# Shaping a minibinder against a Spirosoma response regulator receiver protein

Our starting design was an 89-residue minibinder, modelled with its third and fourth helices and their connecting loop against a response regulator receiver protein from Spirosoma. Nothing was measured in a lab: structures and outcomes alike were computed predictions.

Here is the target: MSKATTRQKRKSNRLPILVIEDNADQWLIIRAVLNQCFPEVEPTWLNHTMQVRSYVDAQMRDNAKLPLLILMDLYLPTRSEGLDLLEFIKTHPTYRKMPVVVLSSSAAHEDMELAYGFSIASYIIKPGSFHDWLNCFYTFRRYWWDTVSLPLRYEA

And here is the starting binder: SEEEERIAKLKKEFAEALERAKNLSEEEKERILREPARKLLKAMRKSKKYTARDAKVEFIEIVGKQLGLSIGSPQFKLYFDLGFDILEE

Co-folded model of the target and the binder:
Amino acid sequence: MSKATTRQKRKSNRLPILVIEDNADQWLIIRAVLNQCFPEVEPTWLNHTMQVRSYVDAQMRDNAKLPLLILMDLYLPTRSEGLDLLEFIKTHPTYRKMPVVVLSSSAAHEDMELAYGFSIASYIIKPGSFHDWLNCFYTFRRYWWDTVSLPLRYEA
Amino acid sequence: SEEEERIAKLKKEFAEALERAKNLSEEEKERILREPARKLLKAMRKSKKYTARDAKVEFIEIVGKQLGLSIGSPQFKLYFDLGFDILEE
Repeated sequence: MSKATTRQKRKSNRLPILVIEDNADQWLIIRAVLNQCFPEVEPTWLNHTMQVRSYVDAQMRDNAKLPLLILMDLYLPTRSEGLDLLEFIKTHPTYRKMPVVVLSSSAAHEDMELAYGFSIASYIIKPGSFHDWLNCFYTFRRYWWDTVSLPLRYEA
Repeated sequence: SEEEERIAKLKKEFAEALERAKNLSEEEKERILREPARKLLKAMRKSKKYTARDAKVEFIEIVGKQLGLSIGSPQFKLYFDLGFDILEE
């Protein structure tokens, strides 16, 4: 009874994040590791850059609760499309304040430099094994939980 | 605004300090960067336009833009901890 009540409260208080990933198999991995490593967040999966633009427009129109963090692939499916989406987010009057964490298979210095040129908050290189995914996302939670759990404050 | 212009100047000064400290030891980096970081973070913290979250996020974004770090690097940890430490003052 009390454990079920506690789990229910935690799920209803989960903090929204966006996960932008065009590959469904990669999303399944991300969802599994988030459920295990970072249960305090509730991810919304968006799988196409146009879907993200539509989602943002709807959020503004409806005055909806904003996600606290955006986790996105750099290749969506091309780098050009990922960088265009980054530009859209970072020039948006509201979404520009949202921390963007890139999660990418690329370890190329150029890709990290380009992404950081759009003022992302951090860059995660996708690991090769599920065990390493877990270690990576425990680190991700350690750095970002205190940051994303703070209430958003907007001046009246 | 005057406040926004002051914060923009402090961001530029911090970015320049990051570049000057780029190849120094971790001890020297923290010593040289603490005061520019403190000036920037305290200015943002006094501003009603910045939550503590916003200030930390922007601080980390400046570091990333200047240095291009991955989340697992020891340098990322150093700067993440520096920003957090100052905001806890």

On binder helix 3, R53 hydrogen-bonded to the backbone of target L68, V57 and I60 rested on target P99 and A121, and E61 formed a salt bridge with target K90. In the loop, I71 paired backbones with target Y123 and nestled among target I124, F140 and Y143. On helix 4, F76, K77 and F80 gathered around target Y143. Throughout, residues are the binder's unless marked as the target's.

## 1. E61->T/F80->Y

Our first mutant, E61->T/F80->Y, was less likely to bind, by the model. It gave up the salt bridge to target K90 and added a hydroxyl to the ring beside target Y143 and W144. No reliable pose emerged, and neither substitution could be singled out.

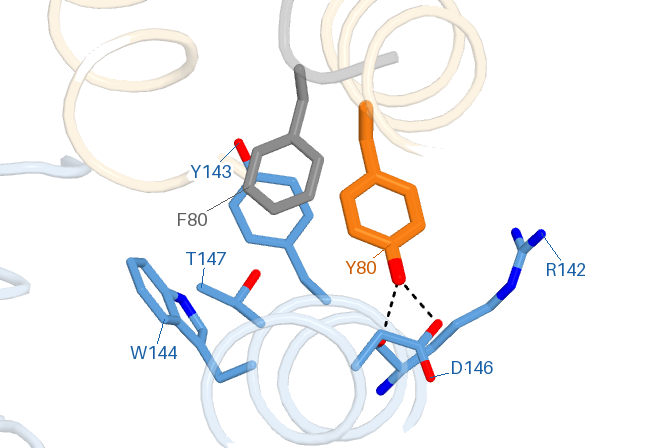
F80->Y near target Y143 and W144, with the old side chain gray, the new one orange and target residues blue. Dashes in these pictures mark polar contacts in a single prediction; a bond that most other predictions lack is treated as absent in the text.

## 2. E61->L

With E61->L alone, the modelled interaction got weaker. The pose was uncertain, but leucine cannot pair with the charge of target K90, and it apparently offered too little in exchange.

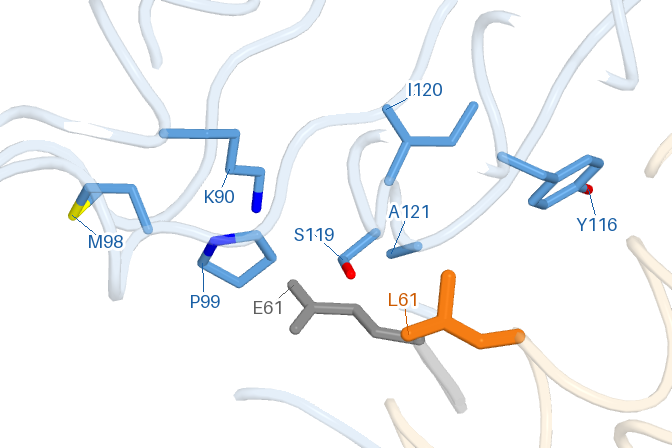
E61->L near target K90, S119 and A121.

## 3. R31->K/I71->L/F80->Y

R31->K/I71->L/F80->Y was computed to be unfavorable. R31 had made no lasting contact, whereas I71 and F80 had both met target aromatic rings. All three substitutions were conservative, and without a dependable pose the contacts could not explain the loss.

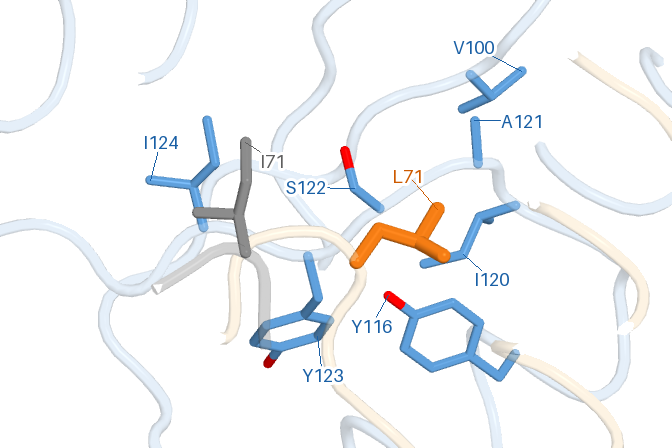
I71->L, overlaid on the earlier pose, near target Y123 and I124.

## 4. F84->E

Predicted affinity was lower with F84->E. The ring on helix 4 had rested against target D146. A second acid there may have been repelled, although the mutant could not be placed reliably.

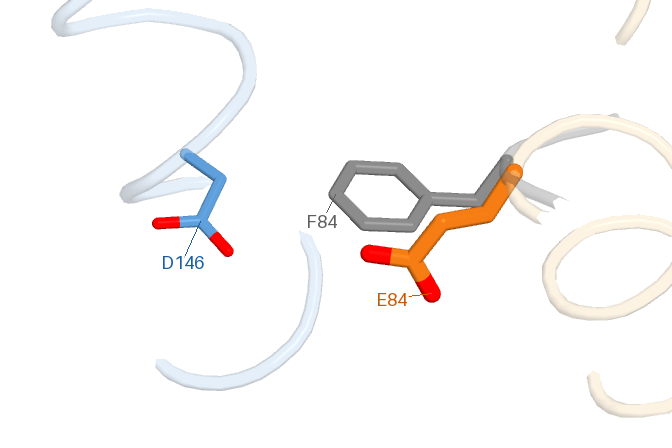
F84->E, overlaid on the earlier pose, beside target D146.

## 5. A52->D/R53->K/V57->I

A52->D/R53->K/V57->I weakened the modelled interaction. The original residues had faced a nonpolar patch made of target L68, P99 and L150. An added acid or altered side-chain shapes might have fitted it poorly, but the new pose was too uncertain to tell.

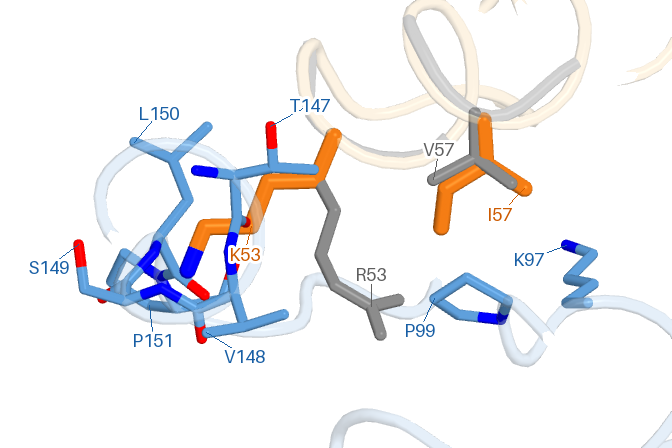
R53->K/V57->I, overlaid on the earlier pose, near target P99 and L150.

## 6. I71->L/F80->D

By the model, I71->L/F80->D was less likely to bind, and it gave no trustworthy pose. Replacing the ring against target Y143 and W144 with a small acid was a plausible cause, though the loop changed too.

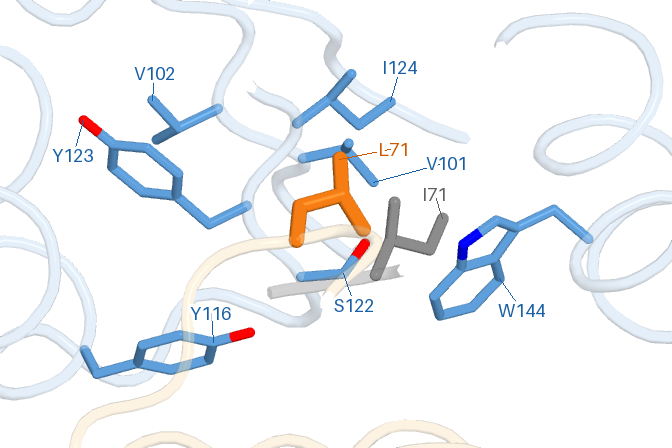
I71->L, overlaid on the earlier pose, near target Y123, I124 and W144.

## 7. K49->R

K49->R lowered predicted affinity. This loop lysine had only grazed target K97, and arginine kept its charge. With the new pose unresolved, the contacts offered no explanation.

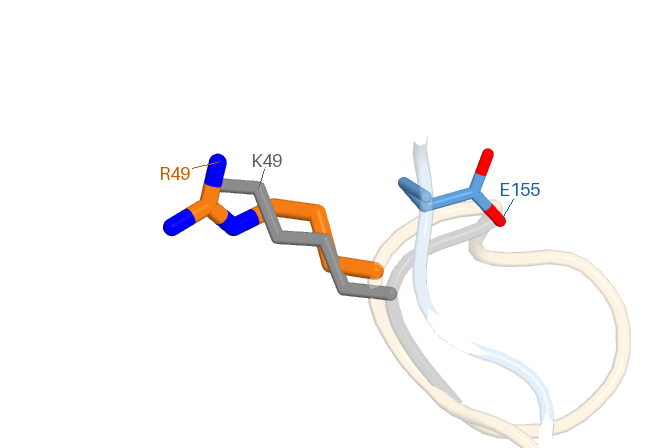
K49->R, overlaid on the earlier pose, near target E155.

## 8. G68->P/I71->L

With G68->P/I71->L, the modelled interaction got stronger, and this mutant replaced the start as the best design so far. Glycine had merely brushed target Y116, while proline lay against target M112, E113 and Y116, perhaps also stiffening the loop. L71 kept the backbone pairing and additionally reached target T139, and K65 gained a hydrogen bond to target S119. Both substitutions were carried forward.

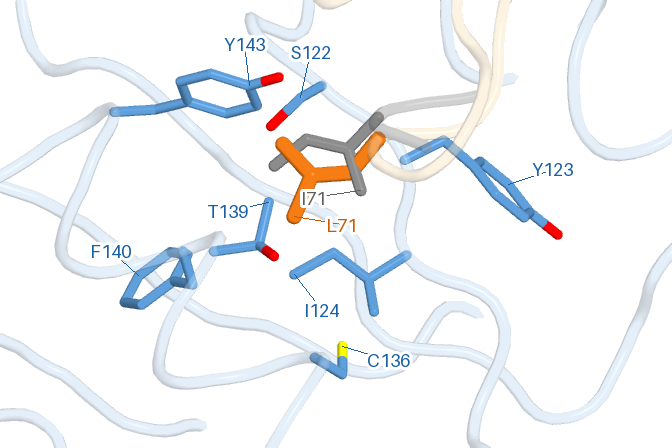
I71->L among target I124, T139, F140 and Y143.

## 9. E61->M/F80->L

E61->M/F80->L left predicted affinity about the same and was not kept. Methionine stayed against target S119 and A121 without the salt bridge, while leucine held target Y143 but lost target W144. New contacts, including I60 with target W144, may have compensated. So the salt bridge seemed dispensable in this setting.

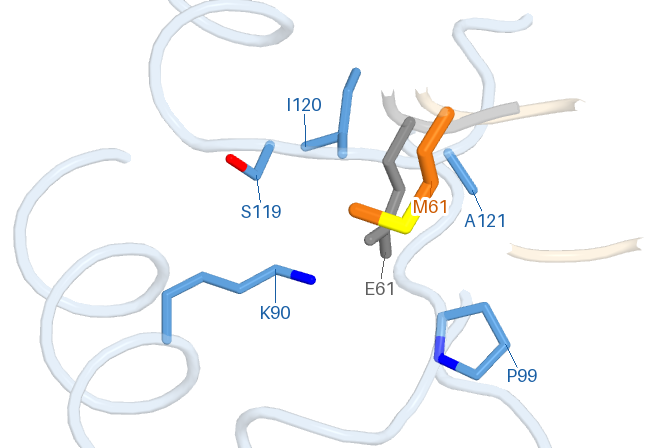
E61->M near target K90, S119 and A121.

## 10. V57->M/L71->M/F76->L

The computed effect of V57->M/L71->M/F76->L was unfavorable. The methionines reached farther, M57 to target W144 and M71 to target C136. But L76 lost the ring's contacts with target S122 and Y143, and K77 and F80 slipped off target Y143 and W144, respectively. Loosening helix 4 may have outweighed the gains.

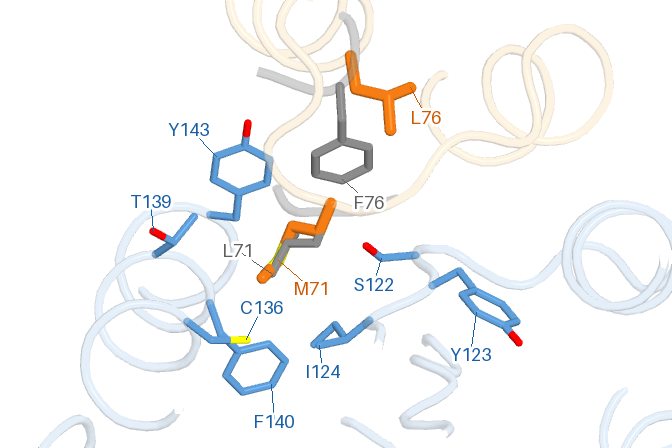
L71->M/F76->L near target S122, C136 and Y143.

## 11. M44->Y/K46->A/E61->P

M44->Y/K46->A/E61->P was far less likely to bind, by the model. M44 and K46, on helix 2, had made no steady target contact. Proline removed the charge facing target K90 and may have distorted helix 3, but it was not tested alone and no clear pose emerged.

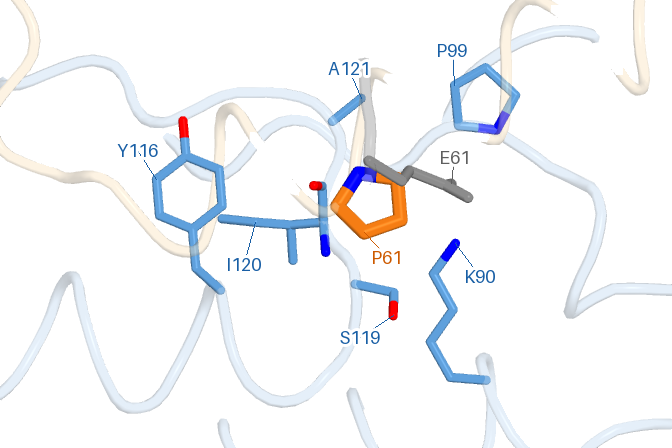
E61->P, overlaid on the earlier pose, near target K90 and S119.

## 12. S70->L/F80->Y/F84->Y

Predicted affinity was higher with S70->L/F80->Y/F84->Y, which became the best design so far. Leucine settled onto target M112, Y123 and I125, a hydrophobic patch that serine had only skimmed. Y80 no longer lay against target W144, but hydrogen-bonded to target T147 and the backbone of target Y143. Y84, like the ring it replaced, only grazed target D146. Notice that F80->Y had appeared in two unfavorable mutants, so its worth alone remained unknown.

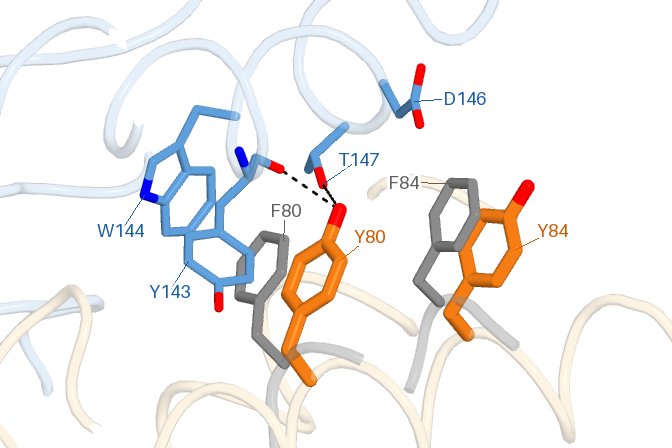
F80->Y/F84->Y near target Y143, D146 and T147.

## 13. D54->S/V57->Q/K77->Q

The modelled interaction got much weaker with D54->S/V57->Q/K77->Q. D54 had formed a salt bridge with target K97, V57 had covered target P99, and K77 had leaned on target Y143. No reliable pose remained, but losing a charge pair while making a nonpolar contact polar could have been costly.

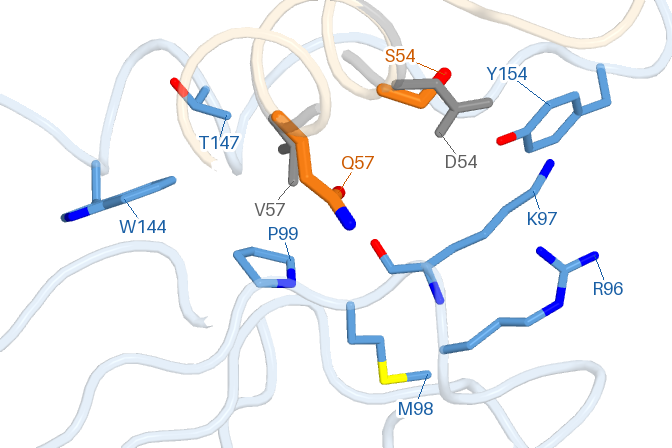
D54->S/V57->Q, overlaid on the earlier pose, near target K97 and P99.

## 14. L71->F

L71->F was computed to be roughly neutral, so leucine stayed. The ring preserved the backbone pairing and reached target C136, while L70 lost contact with target Y123. This pocket seemed to tolerate extra hydrophobic bulk without rewarding it.

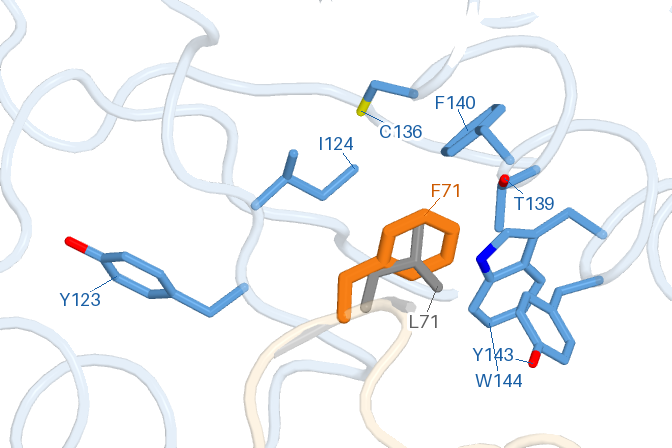
L71->F among target I124, C136, F140 and Y143.

## 15. V57->K/P68->G

Predicted affinity was far lower for V57->K/P68->G, and its pose was undetermined. Lysine put a charge where valine had met target P99, and glycine removed the ring against target E113 and Y116. Either or both could have hurt.

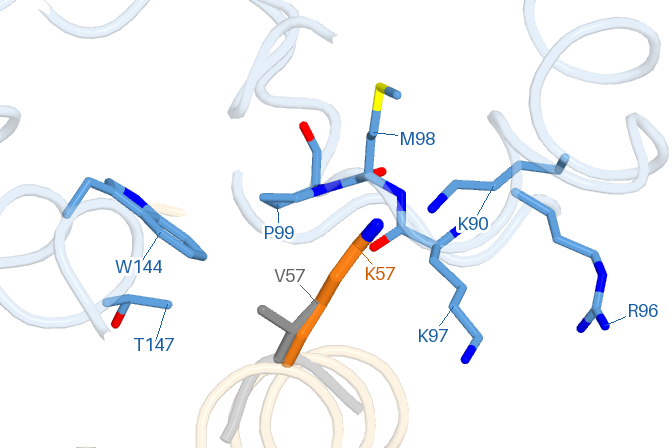
V57->K, overlaid on the earlier pose, near target K97, P99 and W144.

## 16. P68->S

P68->S made the design less likely to bind, by the model. Serine only brushed the target, and the binder shifted. Despite new hydrogen bonds elsewhere, E61 lost target K90, L69 lost its backbone bond to target Y116, and L70 left target M112. This single substitution suggested that proline helped to position the whole loop.

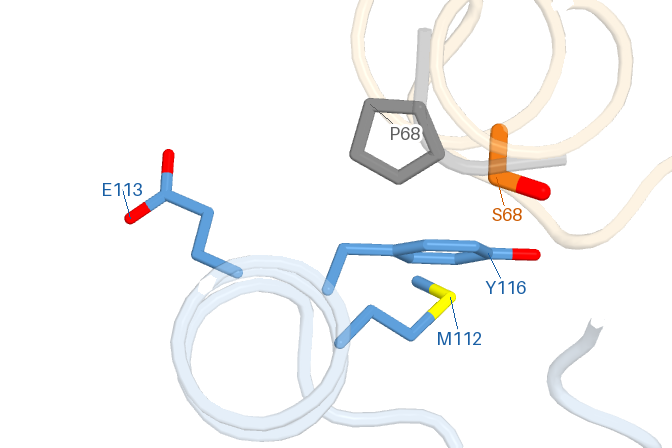
P68->S beside target M112, E113 and Y116.

## 17. D54->W/I60->T

D54->W/I60->T was computed to be unfavorable. Tryptophan touched target K97 but could not form the salt bridge. Threonine still met target A121, with a less hydrophobic side chain, and K56 lost contact with target T147. Any of these could have contributed.

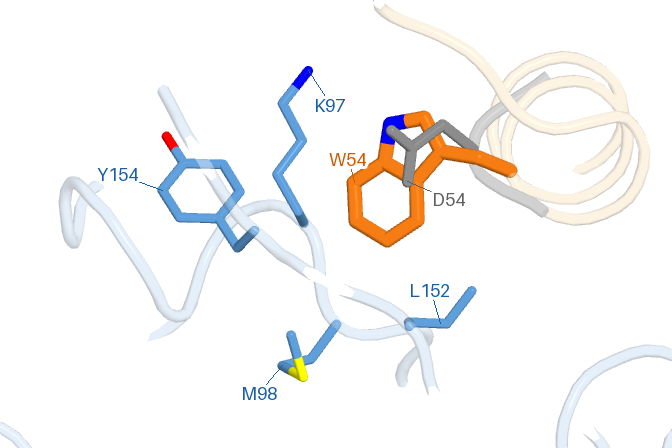
D54->W near target K97, L152 and Y154.

## 18. K56->L

With K56->L, the modelled interaction got much stronger, giving a new best design so far. On helix 3, lysine had met target T147, while leucine covered both target T147 and L150, probably suiting that surface better than a charge did. V57 also reached target W144, the K49 backbone hydrogen-bonded to target K97, and Y80 bonded to the backbone of target T147.

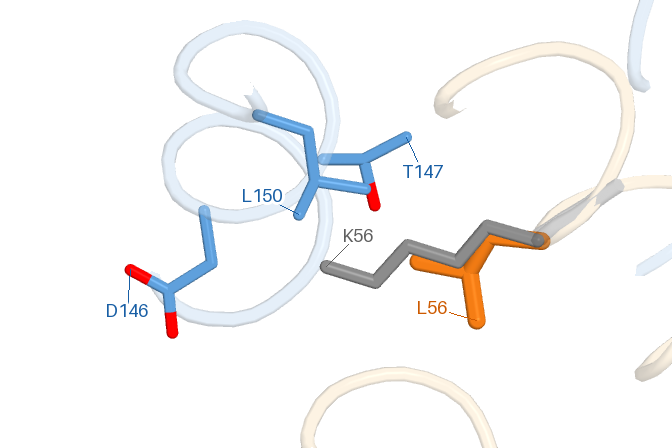
K56->L near target D146, T147 and L150.

## What this target wants from a binder

The overall best design carried K56->L/G68->P/S70->L/I71->L/F80->Y/F84->Y. Its interface was confidently modelled, and its predicted affinity was far higher than at the start.

Here is its sequence: SEEEERIAKLKKEFAEALERAKNLSEEEKERILREPARKLLKAMRKSKKYTARDALVEFIEIVGKQLPLLLGSPQFKLYYDLGYDILEE

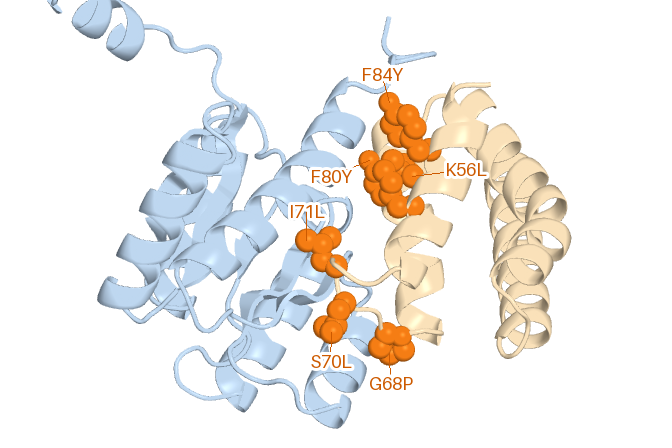
The final complex, with the target pale blue, the binder pale orange and side chains that differ from the start as orange spheres.

On helix 3, the predictions favored leucine at 56 against target T147 and L150, the only gain traced to one substitution. Beside it they favored keeping nonpolar V57 and I60, with acidic D54 and E61 facing target K97 and K90, although methionine at 61 was tolerated in one combination.

In the loop, they favored proline at 68 against target Y116, and leucine or phenylalanine at 71, its backbone paired with target Y123. Leucine at 70 and tyrosines at 80 and 84 were favored as a group, with F76 retained against target Y143.

The predictions disfavored serine at 68, leucine at 61, arginine at 49 and glutamate at 84. Less certainly, since these came in combinations, they argued against polar or charged residues at 57, an acid at 80, a smaller side chain at 76 and proline within helix 3.